The starting design is a nanobody of 125 residues, set against Terminal repeat-encoded protein. Structures and binding effects alike are computed here, and none is measured.

Target sequence: MKGLIIMCLKDLIEDYINQDKEIIITVTSTKVIIEADYDVICLPKSKIDIDDLKAYVYGFNRFNIEQIVLKGVE

Starting nanobody: QVQLQESGGGLVQAGGSLRLSCAASGRTDDLLHMGWFRQAPGKEREFVATINLISGSLYYTDSVKGRFTISRDNAKNTVYLQMNSLKPDDTAVYYCAANEWIIGPVDEAENYDYWGQGTQVTVSS

Folding the sequences together gives this model.
Amino acid sequence: MKGLIIMCLKDLIEDYINQDKEIIITVTSTKVIIEADYDVICLPKSKIDIDDLKAYVYGFNRFNIEQIVLKGVE
Amino acid sequence: QVQLQESGGGLVQAGGSLRLSCAASGRTDDLLHMGWFRQAPGKEREFVATINLISGSLYYTDSVKGRFTISRDNAKNTVYLQMNSLKPDDTAVYYCAANEWIIGPVDEAENYDYWGQGTQVTVSS
Repeated sequence: MKGLIIMCLKDLIEDYINQDKEIIITVTSTKVIIEADYDVICLPKSKIDIDDLKAYVYGFNRFNIEQIVLKGVE
Repeated sequence: QVQLQESGGGLVQAGGSLRLSCAASGRTDDLLHMGWFRQAPGKEREFVATINLISGSLYYTDSVKGRFTISRDNAKNTVYLQMNSLKPDDTAVYYCAANEWIIGPVDEAENYDYWGQGTQVTVSS
């Protein structure tokens, strides 16, 4: 389950990047919140592989892709 | 169960200012957005502004950018709408709205689950 959800999120993030949207991802103790312009997706943290999401986002930072801001604990 | 109560509406001359407040009570710990919609007579309810209570992101409809400012208190149970440079076209009932979860745009009323009863704002020329 977590693997399928994170794959869908990665595809969505790629779509936002291709639309030239800035993306804010916030991870709280219970929620993962993805904001791209006026679109917001709020999912339970328990449904998301957080380490995989962080690694994916940090991969963009290594290539100087500045469209994603990661916020939250850990 | 979240209850929203607006205050601060009234009558003001064009060019004037008003500050609306919305106090949330009940089970408020999981609120994600709190914001404002408005409805003028004979028109559909329209988005004004909202704030993401977790990230602090602010959202405004184009017609109020630069004139209206949404903000919150430290407890995150109250949001404010500071309305400056008011115009007759801003005349409407202003509704506070909140949600806990969302998949979609923050400027659509259907994505908000909790609503106040509204406060009248009237801007005279």

Numbering runs sequentially along each chain, with no antibody scheme. The nanobody's CDR3 loop lies along a target strand, where Ile102, Gly104 and Val106 form backbone hydrogen bonds with the target's Cys42, Val40 and Tyr38. Beside them, Trp101 rests against the target's Lys31, Cys42, Leu43 and Pro44. In CDR2, Asn52, Ser55, Ser57 and Tyr59 hydrogen-bond to the target's Glu35, while Leu32 of CDR1 and Ile54 of CDR2 cover its Ile33. Mutations are always made in the nanobody, and each design is compared with the working design, the best so far.

Does the design with I102F and I103V retain less affinity than the starting one?

Prediction: Yes, far less. These CDR3 isoleucines lie against the target's Val40 and Ile41, and once they are replaced no reliable pose emerges. A bulkier ring at 102 may disturb the strand pairing, but the mutations cannot be judged separately here.

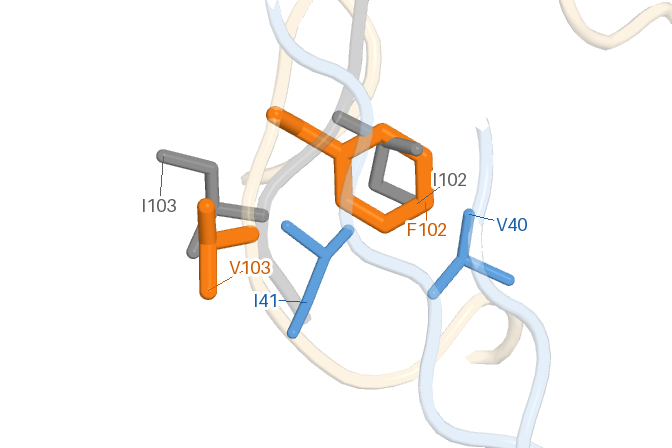
I102F and I103V near the target's Val40 and Ile41, with old side chains gray, new ones orange and target residues blue. Only one of the repeated predictions is pictured each time, with dashes for its possible hydrogen bonds; the text follows the consensus of the predictions, so the two can differ.

What is the likely effect of S57R together with V106A?

Prediction: Likely a loss in binding. Ser57 in CDR2 offers a hydroxyl to the target's Glu35, and Val106 in CDR3 touches its Tyr38 and Val40. The mutant cannot be placed with confidence, so its contacts offer no explanation.

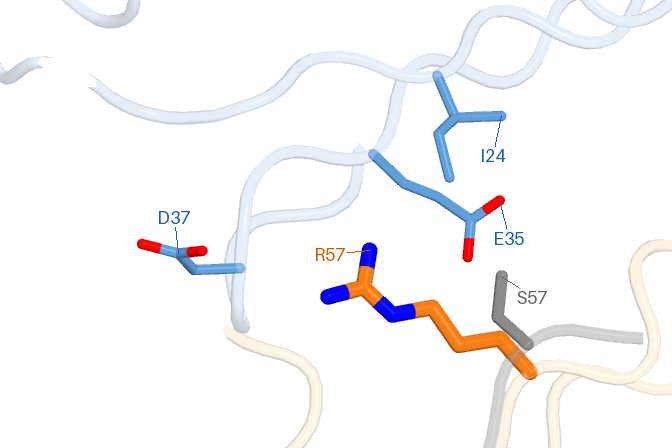
S57R with the target's Ile24, Glu35 and Asp37.

Are I54L and D107G good or bad for binding?

Prediction: Bad, with a large drop in affinity. Ile54 sits on the target's Ile33, and Asp107 in CDR3 leans on its Tyr38. Glycine removes a side chain and may loosen the loop, but the new pose is too uncertain to implicate either mutation.

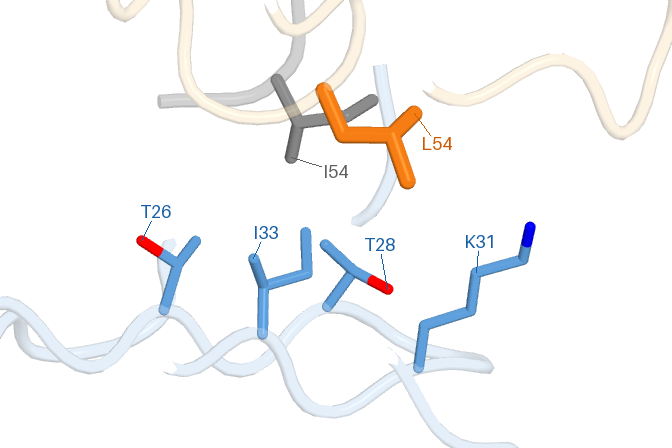
I54L among the target's Thr26, Thr28, Lys31 and Ile33.

If P105R goes into the nanobody, is the complex more or less stable?

Prediction: Much more stable. Pro105, in the CDR3 stretch that follows the target strand, only grazes the target's Tyr38 and Asp39. Arg105 settles against Tyr38, plausibly because its long chain and flat, charged tip suit an aromatic ring. No salt bridge to Asp39 appears. This becomes the working design.

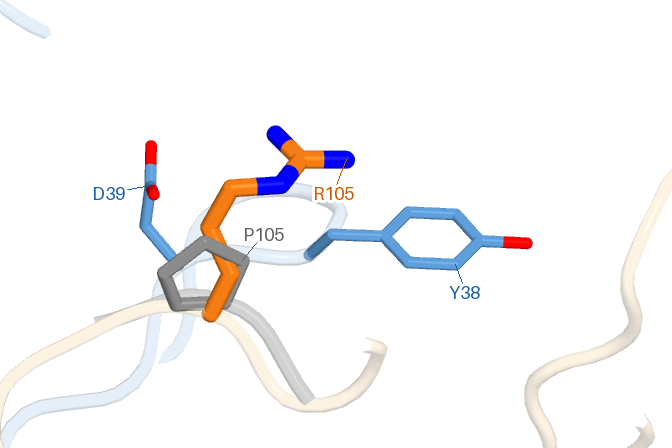
P105R beside the target's Tyr38 and Asp39.

A basic question: what does L32Y do to affinity?

Prediction: It reduces it. Tyr32 keeps the leucine's contacts with the target's Ile33 and Cys42, reaches Val40 and hydrogen-bonds to Glu35. Its neighbours shift, however. Although some gain contacts, the nanobody's His33 leaves Val40, Ile54 leaves Thr28, and Ser55 loses its bond to Glu35. The ring seems to make room for itself at their expense.

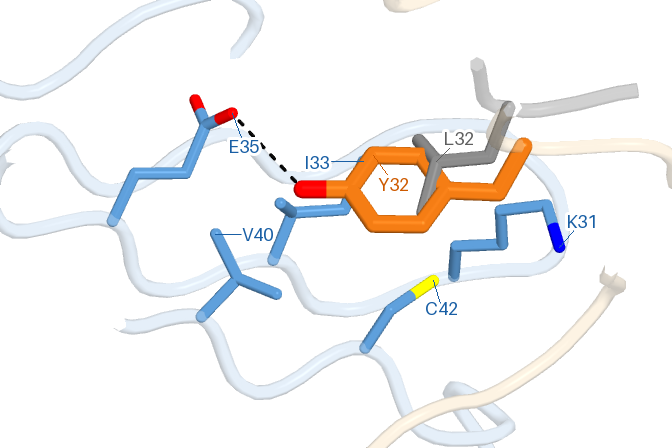
L32Y with the target's Lys31, Ile33, Glu35, Val40 and Cys42.

Does the design with L32V and I54S retain less affinity than the working design?

Prediction: No, it holds more. Val32 still covers the target's Ile33 and Cys42 and adds Lys31, whereas Ser54 only brushes Thr28 and Ile33, where isoleucine sat snugly. The nanobody's Asp30 gains a hydrogen bond to the target's Thr30 and a salt bridge to Lys31, and Asn52 nestles against Glu35. Smaller side chains may let the loops settle, though neither mutation earns the credit alone. Both are carried forward.

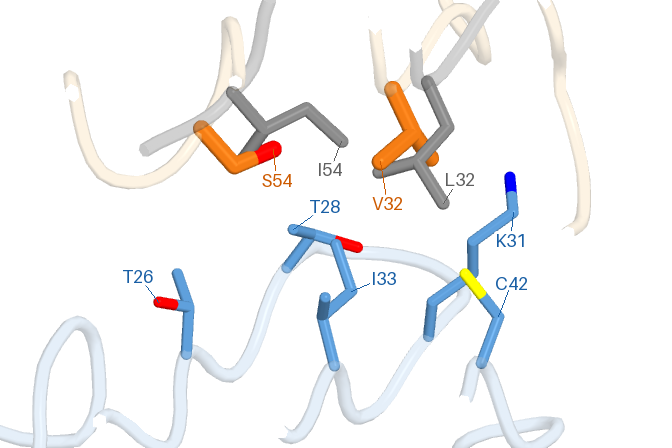
L32V and I54S with the target's Thr26, Thr28, Lys31, Ile33 and Cys42.

What is the likely effect of I102F on its own?

Prediction: Likely a large loss in binding. Like isoleucine, Phe102 touches the target's Val40 and pairs with the backbone of Cys42. The damage lies elsewhere: the nanobody's Asp30 lets go of Thr30, Val32 of Ile33, and Glu100 of Lys31. The ring probably displaces its neighbours, which could also account for the earlier design that paired it with I103V.

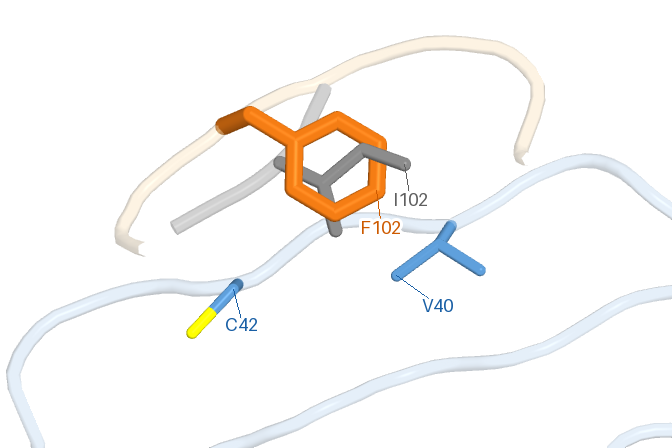
I102F beside the target's Val40 and Cys42.

Is V106A by itself good or bad for binding?

Prediction: Neither, as binding holds about steady. Ala106 gives up valine's side-chain contacts with the target's Tyr38 and Val40 but keeps the backbone bond to Tyr38, so that bulk appears dispensable. This casts suspicion on S57R in the earlier pair, though the background has since changed. The working design keeps Val106.

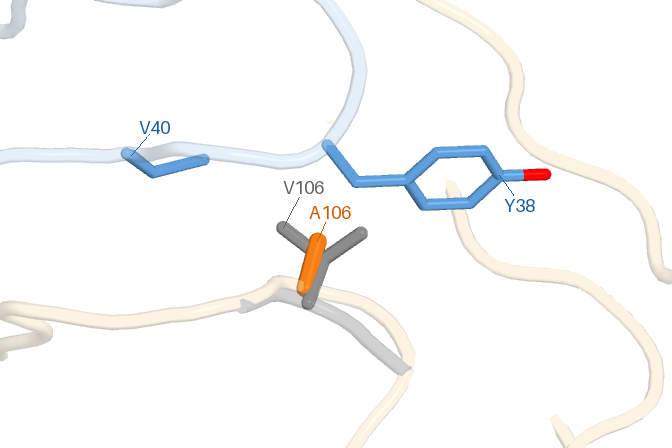
V106A beside the target's Tyr38 and Val40.

With Y59F and I103L in the nanobody, is the complex more or less stable?

Prediction: About equally stable. Phe59 lacks the hydroxyl that bonds to the target's Glu35, yet its ring stays on Tyr38. Leu103 meets the target's Ile41 as isoleucine does. Unless the effects cancel, both changes are tolerated, perhaps because Glu35 has other partners in CDR2. Neither is adopted.

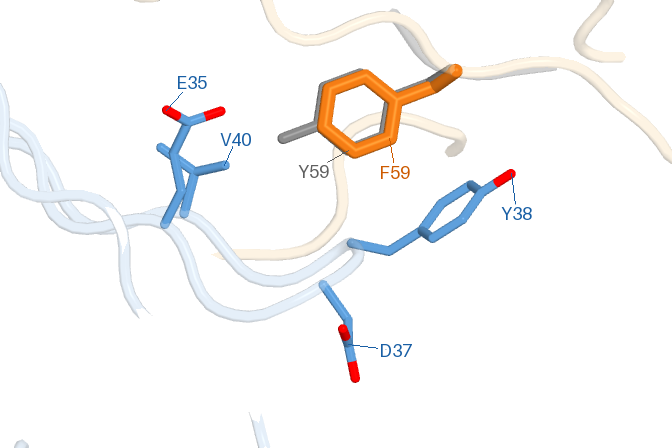
Y59F with the target's Glu35, Asp37, Tyr38 and Val40.

What do D30G and V32G do to affinity?

Prediction: They reduce it sharply. Gly30 keeps a backbone bond to the target's Lys31 but loses the salt bridge and the bond to Thr30. Gly32 no longer covers Ile33 or Cys42. Despite some new contacts nearby, the nanobody's Asn52 also parts from Glu35, and Ser55 from Lys71. Stripping these CDR1 side chains probably costs both grip and loop shape, in unknown shares.

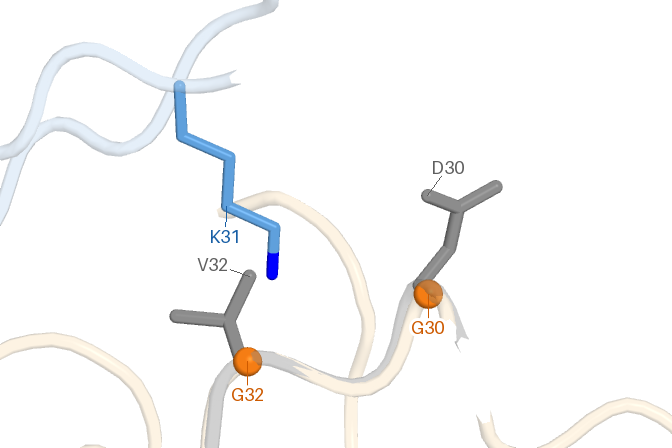
D30G and V32G near the target's Lys31, with the old binder laid onto the new pose.

Does the design with S54P and E110K retain less affinity than the working design?

Prediction: No, it holds more. Where serine only skims the target, Pro54 rests on its Thr28 and Ile33, and the compact, nonpolar ring may also steady CDR2. Position 110 in CDR3 makes no lasting target contact as glutamate or lysine. The contacts point to proline, but the charge reversal could act indirectly. Both mutations join the working design.

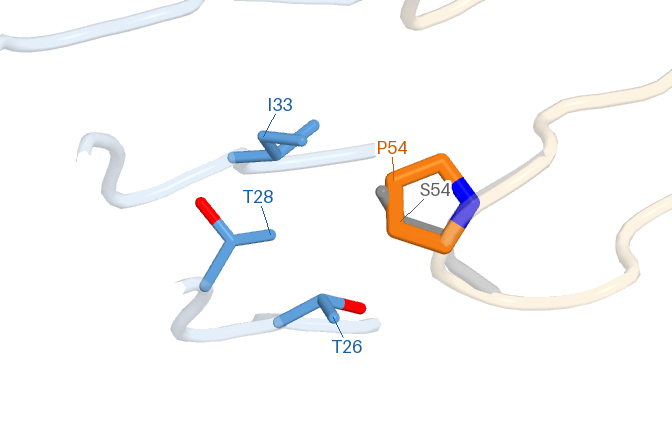
S54P with the target's Thr26, Thr28 and Ile33.

What is the likely effect of I102R with I103L?

Prediction: Likely a large loss in binding. Arg102 preserves the backbone pairing with the target's Cys42 but gives up the contact with Val40, and the nanobody's Glu100 loses its bond to Lys31. Leu103 still meets Ile41 and seemed harmless alongside Y59F. Arginine is therefore the likelier cause, a long, charged side chain in a spot that appears to suit a compact, nonpolar one.

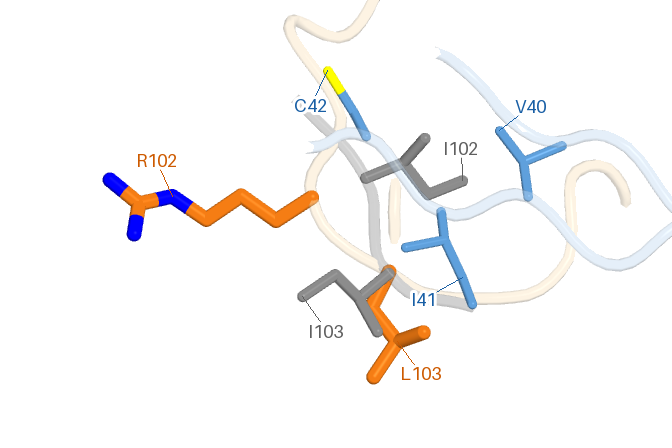
I102R and I103L along the target's Val40, Ile41 and Cys42.

Are S55Y and I103L good or bad for binding?

Prediction: Bad, as affinity drops. Ser55 hydrogen-bonds to the target's Glu35 and has a backbone-mediated bond with Lys71. Tyr55 trades these for contact with Ile24, Val69 and Lys71, and the nanobody's Asn52 loses its own bond to Glu35. With Leu103 still on Ile41, the disrupted polar cluster is the more plausible explanation.

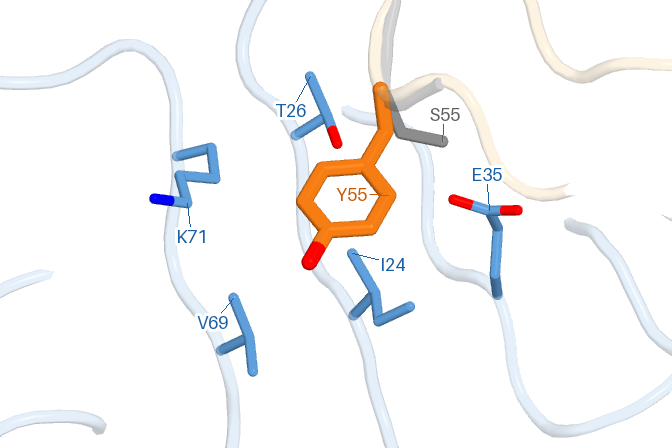
S55Y with the target's Ile24, Thr26, Glu35, Val69 and Lys71.

If H33N and N52Y go in, is the complex more or less stable?

Prediction: Much less stable. In the working design, His33 of CDR1 lies against the target's Val40, and Asn52 fits against Glu35 and bonds to it. The mutant yields no trustworthy pose. Tyrosine may crowd Glu35 and asparagine may cover Val40 poorly, but both ideas are conjecture.

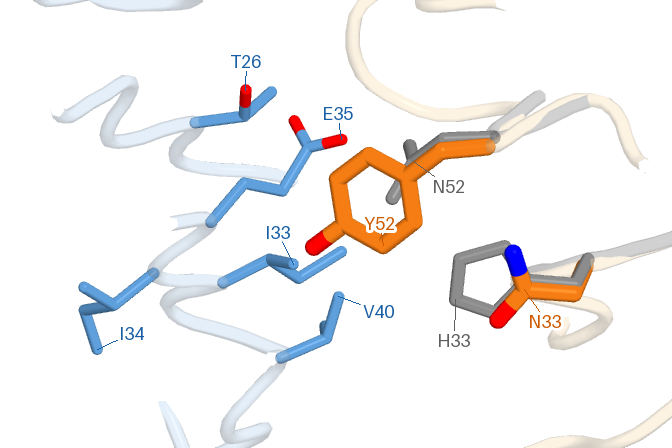
N52Y and H33N near the target's Thr26, Ile33, Ile34, Glu35 and Val40, with the variant laid onto the earlier design's pose.

Put simply, what does V106S do to affinity?

Prediction: It reduces it. Ser106 keeps the backbone bond to the target's Tyr38 but loses valine's side-chain contacts with Tyr38 and Val40. New contacts from the nanobody's Phe47 to Tyr38 and Tyr59 to Asp37 do not compensate. Alanine sheds the same contacts at no clear predicted cost, so the trouble is probably a polar hydroxyl in nonpolar surroundings.

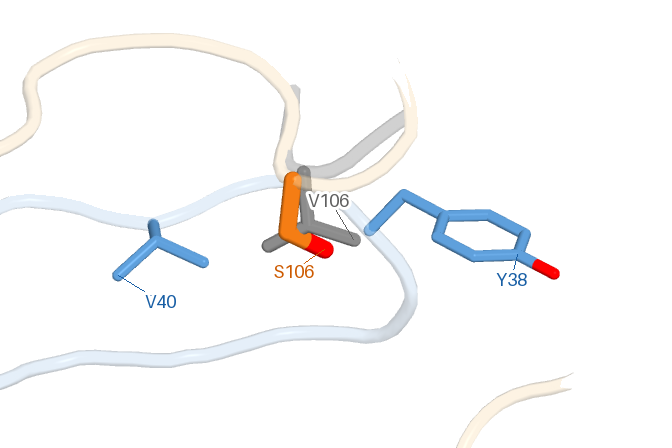
V106S beside the target's Tyr38 and Val40.

Does the design with S57R and D107V retain less affinity than the working design?

Prediction: Yes, it retains less. Arg57 stretches across the target's Ile24, Glu35 and Asp37, but loses serine's hydrogen bond and forms no salt bridge despite the nearby acids. Val107 touches the target's Tyr38 as aspartate does, while the nanobody's Arg105 slips off that ring. Either change could be responsible, since neither is tested alone.

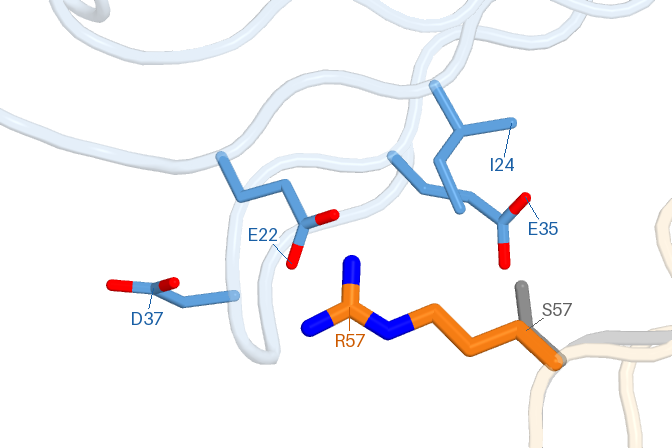
S57R with the target's Glu22, Ile24, Glu35 and Asp37.

The best design overall carries L32V, I54P (by way of serine), P105R and E110K. It is predicted to bind far better than the start, with a confidently modelled interface.

Final nanobody: QVQLQESGGGLVQAGGSLRLSCAASGRTDDLVHMGWFRQAPGKEREFVATINLPSGSLYYTDSVKGRFTISRDNAKNTVYLQMNSLKPDDTAVYYCAANEWIIGRVDEAKNYDYWGQGTQVTVSS

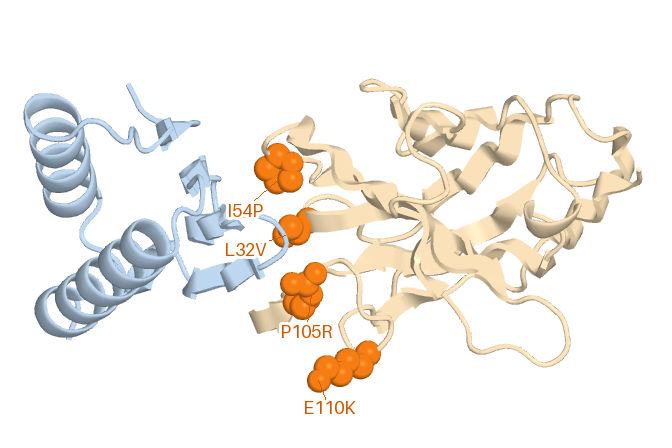
The whole final complex, with the target pale blue, the binder pale orange and the side chains that differ from the start as orange spheres.

So what does this target want from a binder? The predictions favor a CDR3 whose backbone pairs with the target's Tyr38, Val40 and Cys42, with Trp101 alongside. Within that loop, they favor isoleucine at 102, isoleucine or leucine at 103, arginine at 105 against Tyr38, and a small nonpolar residue at 106.

Elsewhere, the favored nanobody covers the target's Ile33 with compact side chains, Val32 and Pro54, holds Lys31 with Asp30, and keeps His33 on Val40. It surrounds Glu35 with the small polar groups of Asn52, Ser55 and Ser57, while the hydroxyl of Tyr59 looks optional.

The predictions argue against phenylalanine at 102, tyrosine at 32 and serine at 106. On the evidence of paired mutations, they also discourage arginine at 102, glycines at 30 and 32, and bulky residues around Glu35. A larger side chain that gains contacts of its own can still lower predicted affinity when its neighbours lose theirs.